# A helical minibinder against a phage gp6-like connector protein

The target was a phage gp6-like head-tail connector protein from Clostridia: MLITLEEAKEYLKVEYEDEDTLIQTLIDSSEMLCRDIIRRDILPEDAAVKTAVLYAVGVMFENRGTNEETEKMIPTLKNILSSNREEVF

The starting binder was a miniprotein of 65 residues: HSKKEEEAKKQKEKKRLEKEIKILENLLRILERFRDYDVGAESVDERITYVDSMLERLRRELKNL

Computed backbone of the complex, before any changes:
């Protein structure tokens, strides 16, 4: 696990514990997507990877809700993660 | 007097549950689209199942308010 619940909550500016399970679910899903994109079982402790995970959590949590934002999320992750992708561009 | 405070708390909780349900529905949509591109199918299916069960729980909580 690369991103802690506390780090995500600071990024999202959430102070309450009522959403902890939701936010953890977003973290887990975002880390899974990043692992699949860089094709590694373990996320490296890298600033770009941390940025990508937090970005994805933020997009999903802010509930902007548009298909356009959802569709842009994966391409944006691929751009952020490009330096960590050793096999394929 | 106290009753107005209880109703306000209940309405606030309803609003929170509705927000969380919407966020998880959006997450589910993202996961399903990612699966359609045939990347990481097994881990995506497990995540979808977990998110579905979480949604079912939250919808039940909302109904019970």
């Amino acid at each position: 696990m690369l991103i802690t619940l506390e780090e995500a909550k600071e990024y999202l500016k959430v102070e309450y514990e009522d959403e902890d399970t939701l936010i953890q679910t977003l973290i887990d899903s975002s880390e899974m997507l990043c692992r699949d994109i860089i094709r590694r079982d373990i996320l490296p402790e890298d600033a770009a990877v941390k940025t990508a995970v937090l970005y994805a959590v933020g997009v999903m949590f802010e509930n902007r809700g548009t298909n356009e934002e959802t569709e842009k999320m994966i391409p944006t992750l691929k751009n952020i993660l490009s330096s960590n992708r050793e096999e394929v561009f | 007097h106290s009753k107005k405070e209880e109703e306000a708390k209940k309405q606030k909780e309803k609003k929170r549950l509705e927000k969380e349900i919407k966020i998880l529905e959006n997450l589910l949509r993202i996961l399903e689209r990612f699966r359609d591109y045939d990347v990481g199918a097994e881990s995506v299916d497990e995540r979808i199942t977990y998110v579905d069960s979480m949604l079912e729980r939250l919808r039940r909580e909302l109904k019970n308010l």

The site was mostly helical. Its nonpolar side chains, including target L22, L26, M32, L33, I37, M60, M73 and I74, lay among polar residues and the acidic E19, D36 and E71. Binder helix 1 made most of the contact, from E20 to F34, while helix 2 lay along target residues T21 to M32.

All structures and binding effects described here were computed, and none was tested by experiment. Each design made a single edit to the best design so far, and an edit was carried forward only if predicted binding improved.

## The edges of the site

The first design changed K to M at position 22, in binder helix 1, where the lysine rested against target N63. In this variant, binding was predicted to be about as strong as in the starting design. The methionine only grazed N63, which suggested that neither the lysine's charge nor its contact contributed much. K22 was retained.

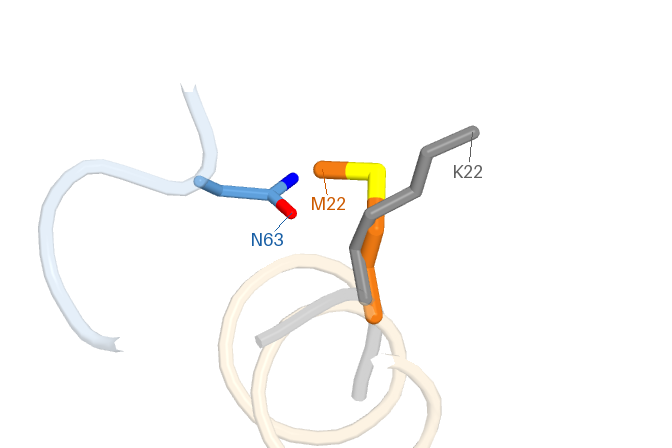
K to M at binder position 22 beside target N63, with the old side chain in gray, the new one in orange and the target residue in blue. These views use one predicted model apiece and draw its polar contacts as dashes; the text follows the consensus of the predictions, so the two can differ.

The next edit was G to Y at position 40, in the loop between the binder's helices, where the glycine made slight contact with target D36. The variant showed essentially unchanged binding in the model. The tyrosine reached target R39 and lay against it, but any gain may have been offset by the loss of glycine's backbone freedom. The edit was set aside.

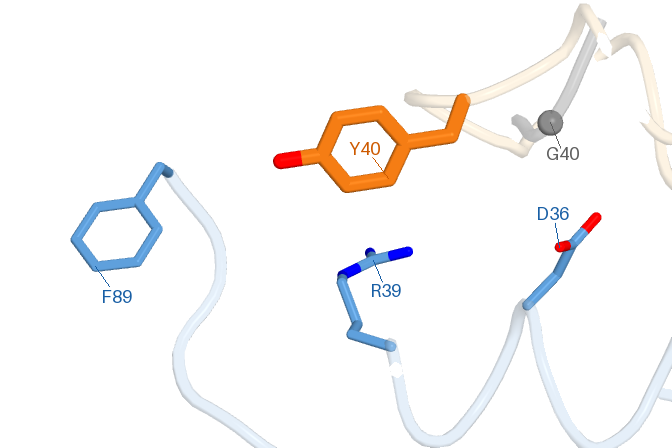
G to Y at binder position 40, with target D36, R39 and F89.

## The middle of helix 1

I to S at position 30 replaced a side chain that nestled against target M60, T70 and M73. The predicted effect was to weaken binding, so I30 stayed. Serine lost M60 and scarcely reached T70 and M73. Methionines mold readily around a branched hydrocarbon, and the small polar replacement probably left this greasy patch underfilled.

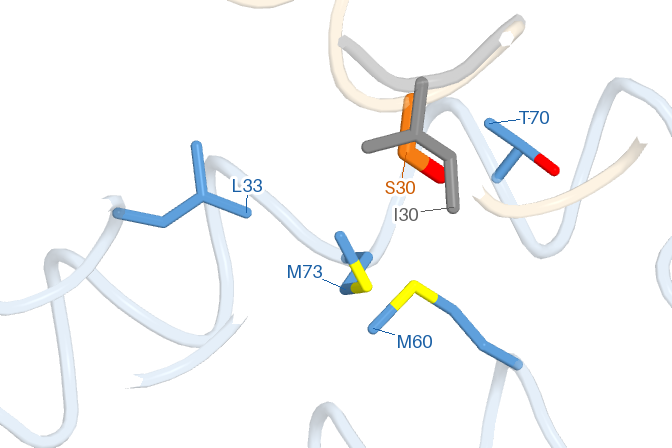
I to S at binder position 30, with target L33, M60, T70 and M73.

## The surface around target L22 and T25

In helix 2, M to L at position 54 altered a residue that lay against target T21 and T25. Modeled binding was about as strong as in the best design so far, and the edit was not kept. Leucine, shorter and branched, retained only a glancing contact with T25. The methionine's contacts had apparently been worth little, perhaps because a flexible chain pays a price for being held still.

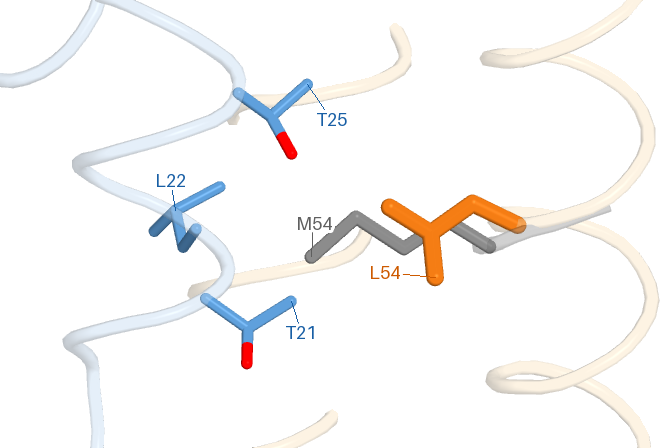
M to L at binder position 54, with target T21, L22 and T25.

E to Y at position 20 replaced a helix 1 glutamate that touched target L22 and sat near the like charge of target E19. The variant showed poorer predicted binding and was dropped. Tyrosine removed the repulsion, lay against E19 and L22, and formed a hydrogen bond to the backbone of target D18. These contacts looked favorable and did not explain the loss.

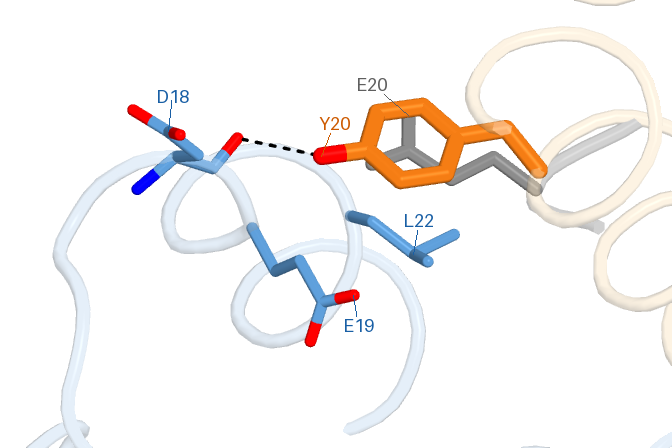
E to Y at binder position 20, with target D18, E19 and L22.

One turn along, L to F at position 24 enlarged another side chain in contact with target L22. The computed effect was to weaken binding, and L24 stayed. The ring kept L22 and reached target T25, but binder I23 lost its contact with target N63, and binder M54 lost T25. The extra bulk probably won its place by disturbing its neighbors.

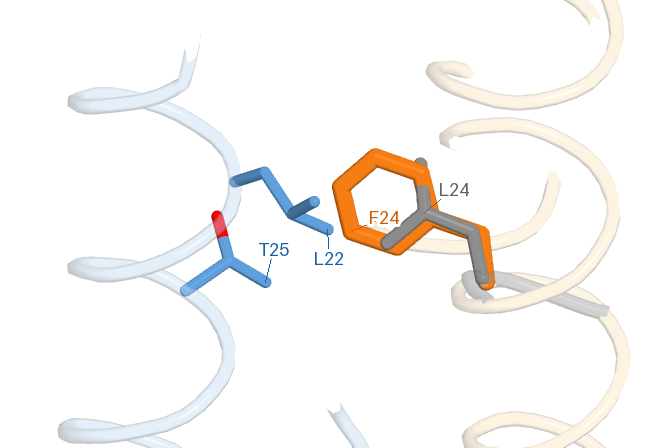
L to F at binder position 24, with target L22 and T25.

Y to F at position 50 removed the hydroxyl from a helix 2 residue that brushed target T25. In this variant, the association was expected to be about as strong as in the best design so far. Phenylalanine made the same faint contact, so the hydroxyl seemed to matter little to the interface. Y50 was retained.

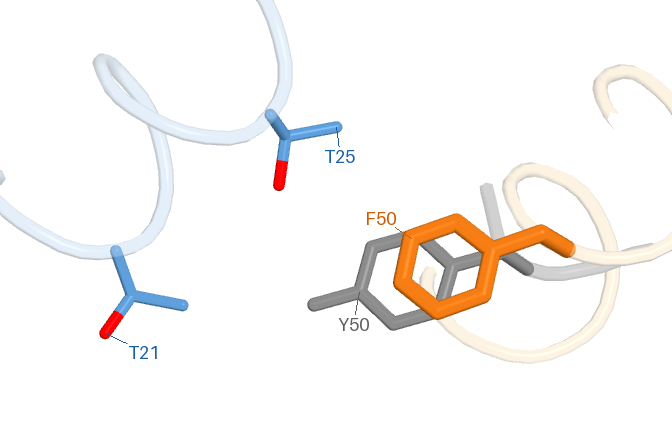
Y to F at binder position 50, with target T21 and T25.

## The target helix from M32 to I37

L to R at position 31 put a charge in helix 1, in place of a leucine that only skimmed target M32. The variant showed far poorer predicted binding and was discarded. The binder could no longer be placed reliably on the target, so no new contacts could be read. The leucine may have supported the packing of the binder's helices next to the interface, where a charged group would be costly to bury. Its slight direct contact had been a poor guide to its tolerance of change.

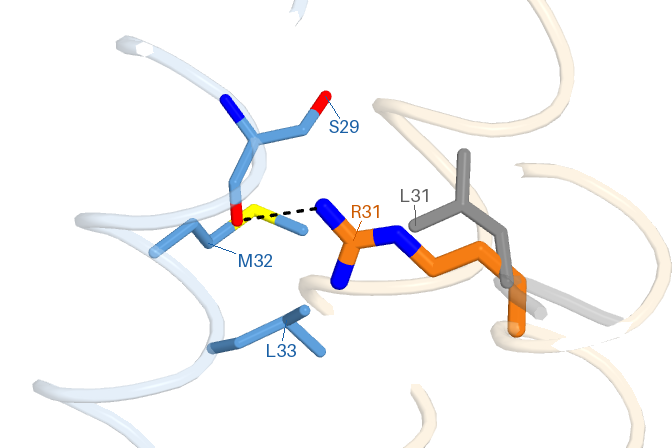
L to R at binder position 31, with target S29, M32 and L33.

F to L at position 34 replaced a helix 1 ring seated among target L33, D36, I37 and I74. The predicted effect was to weaken binding greatly, and F34 stayed. Here too, the model gave no dependable arrangement of the complex. Since leucine is also hydrophobic, the position probably depended on the size and flat shape of the ring to span these residues.

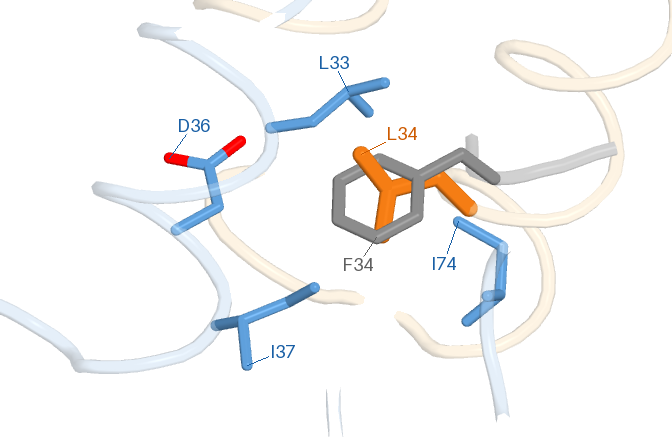
F to L at binder position 34, with target L33, D36, I37 and I74.

S to Q at position 43 lengthened a helix 2 residue that had marginal contact with target M32 and D36. Computed binding was about as strong as in the best design so far. Glutamine settled against M32, while binder I23 lost its contact with target N63. These changes may have canceled, or both may have been minor. The starting design remained the best so far.

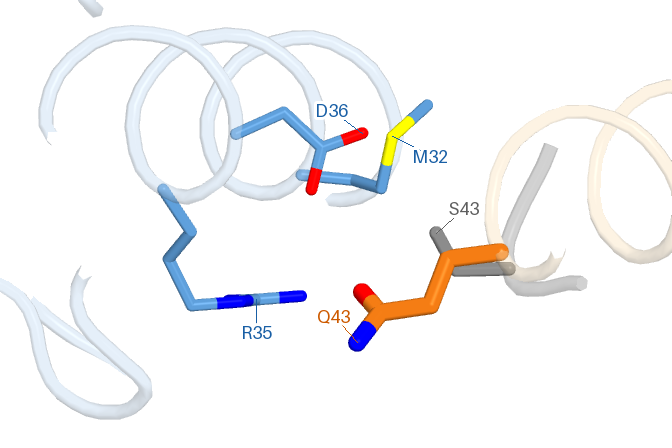
S to Q at binder position 43, with target M32, R35 and D36.

## The end of the site near target E19, T21 and F61

K to R at position 19 exchanged one positive side chain for another in helix 1, where the lysine had hardly reached target E19 and F61. The variant showed better predicted binding and became the best design so far. Arginine formed a salt bridge with E19, hydrogen-bonded to the backbone of F61 and rested against that residue. Because the charge was unchanged, the gain probably came from the longer reach and broad guanidinium group, which can donate hydrogen bonds in several directions.

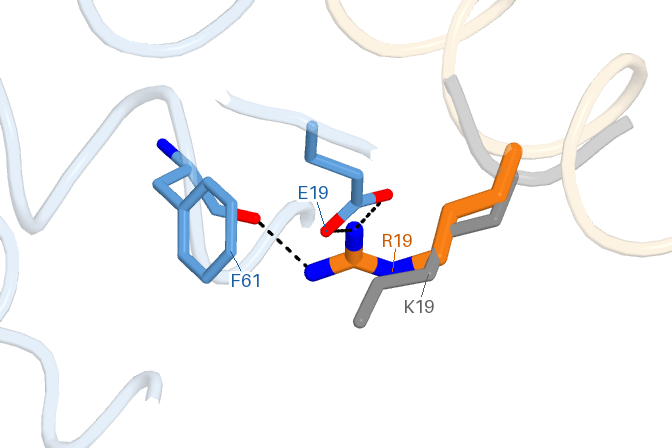
K to R at binder position 19, with target E19 and F61.

With R19 in place, the next design changed M to F at position 54, the helix 2 residue lying on target T21 and T25. The modeled effect was to strengthen binding, and the edit was carried forward. Phenylalanine kept both threonines and added target L22. Leucine had made no difference here, so the likely advantage was a broad, rigid ring that covered surface beyond what leucine or methionine engaged.

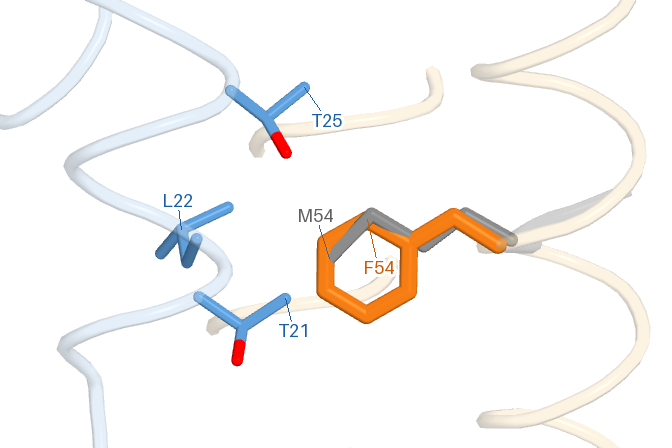
M to F at binder position 54, with target T21, L22 and T25.

## The binder loop beside target D36

In the binder carrying R19 and F54, A to S at position 41 added a hydroxyl to a loop residue that just touched target D36. Binding was predicted to be stronger than in the best design so far, and S41 was kept. The serine formed a hydrogen bond to D36. A carboxylate is a good acceptor, and the hydroxyl probably supplied a well-placed donor with little added bulk.

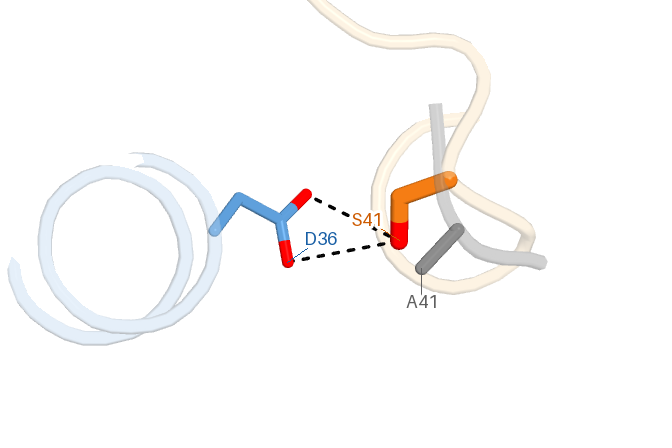
A to S at binder position 41, with target D36.

## The polar flanks of the binder

The next design, built on R19, F54 and S41, changed K to A at position 22. By then this helix 1 lysine only grazed target N63. The variant showed about the same predicted binding and was not adopted. Alanine had no lasting contact with the target, and the salt bridge between binder R33 and target E71 disappeared. As with methionine earlier, the result suggested that position 22 contributed little.

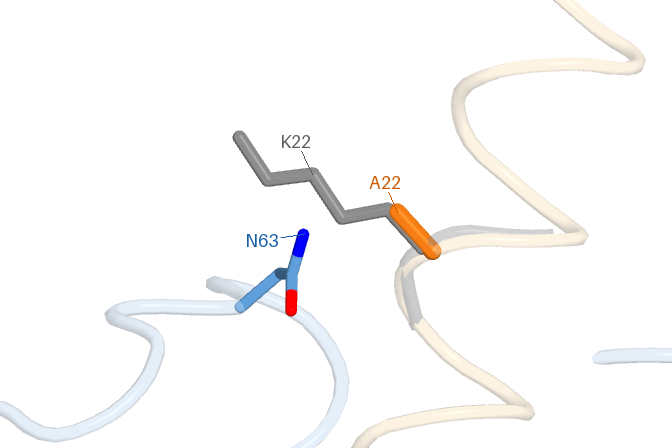
K to A at binder position 22, with target N63.

R to Q at position 47 removed a charge from helix 2, where the arginine stretched across target D28, S29 and M32. The computed effect was to leave binding much as it was, and R47 stayed. Glutamine gave up D28, remained against S29 and M32, and gained a hydrogen bond to S29. The new bond may have roughly repaid the lost contact.

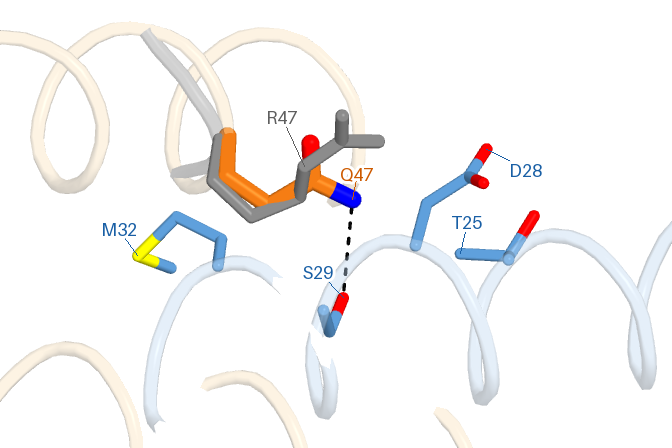
R to Q at binder position 47, with target T25, D28, S29 and M32.

D to T at position 45 altered a helix 2 residue with no persistent target contact. In this variant, modeled binding was about as strong as in the best design so far, and D45 was retained. Threonine did not engage the target either. The salt bridge from binder R33 to target E71 again vanished without evident cost, suggesting that it was dispensable.

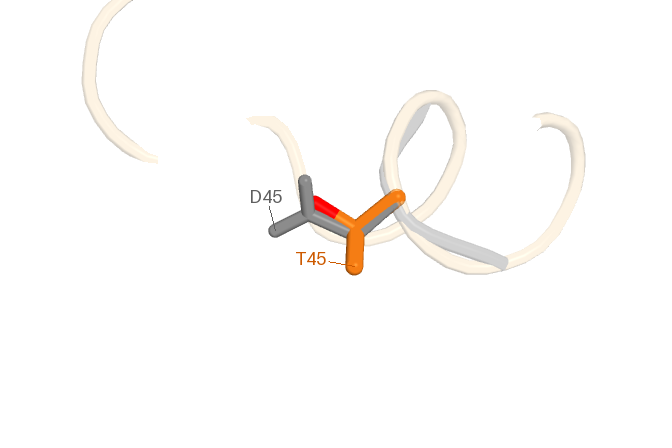
D to T at binder position 45, with no target residue near enough to be drawn.

V to E at position 39 placed a charge in the binder loop, at a valine that did not consistently touch the target. The variant showed essentially unchanged predicted binding, and V39 stayed. Glutamate likewise found no regular partner, and its charge was probably accommodated by solvent.

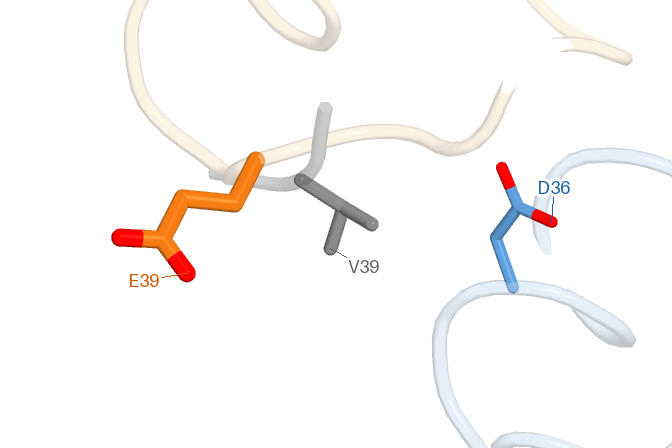
V to E at binder position 39, with target D36.

## The patch between target L22 and F61

I to V at position 23 shortened a helix 1 side chain that fitted against target L22, L26, F61 and N63. The expected effect was to leave binding about as it was, so I23 was retained. Valine lost F61 and N63 but held on to L22 and L26. The leucines may have been the more important partners, particularly with binder R19 already engaging F61.

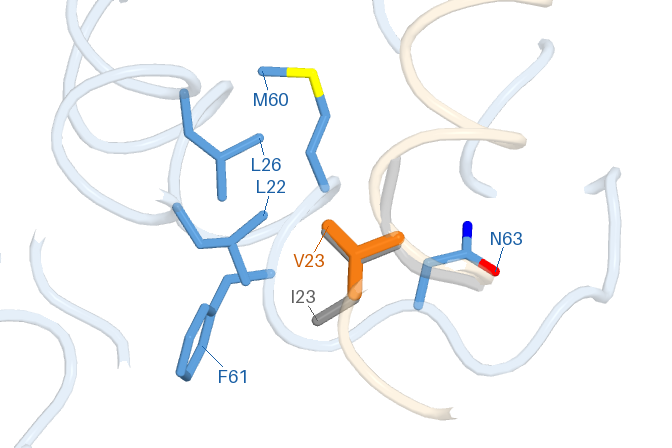
I to V at binder position 23, with target L22, L26, M60, F61 and N63.

## The whole interface

The best design overall combined K to R at position 19, A to S at position 41 and M to F at position 54: HSKKEEEAKKQKEKKRLEREIKILENLLRILERFRDYDVGSESVDERITYVDSFLERLRRELKNL

Its predicted binding was far better than that of the starting design, and its interface was modeled with confidence. Unedited residues also made contacts that had been faint or absent at the start. Binder L31 lay against target L33, binder Y50 rested on target T25, and binder D38 formed a salt bridge with target K78.

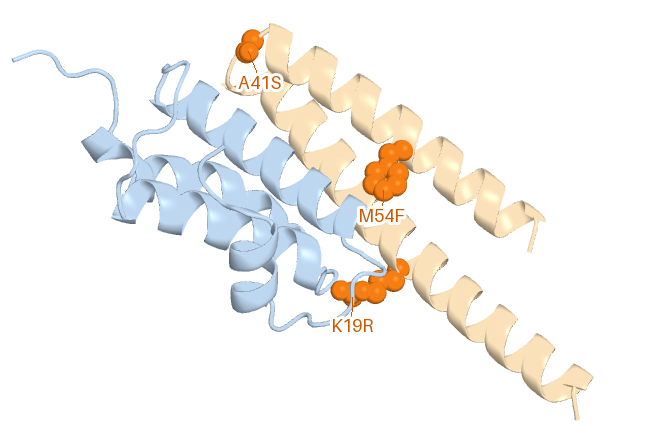
The final complex, with the target in pale blue, the binder in pale orange and the side chains that differ from the start as orange spheres.

The predictions favored a closely fitted hydrophobic face on binder helix 1: an aromatic ring at 34, a substantial nonpolar side chain at 30, and leucines at 24 and 31. Position 23 accepted isoleucine or valine, while L27, against target S29 and M60, was never varied. Around this face they favored arginine at 19 for target E19 and the F61 backbone, a small hydrogen-bond donor at 41 for target D36, and an aromatic ring at 54 over target T21, L22 and T25.

Binder positions 22, 39, 40, 43, 45, 47 and 50 tolerated the edits tried but gained nothing in predicted binding. The changes to avoid, according to the predictions, were a smaller side chain at 34, a small polar one at 30, arginine at 31, a bulky ring at 24 and tyrosine at 20.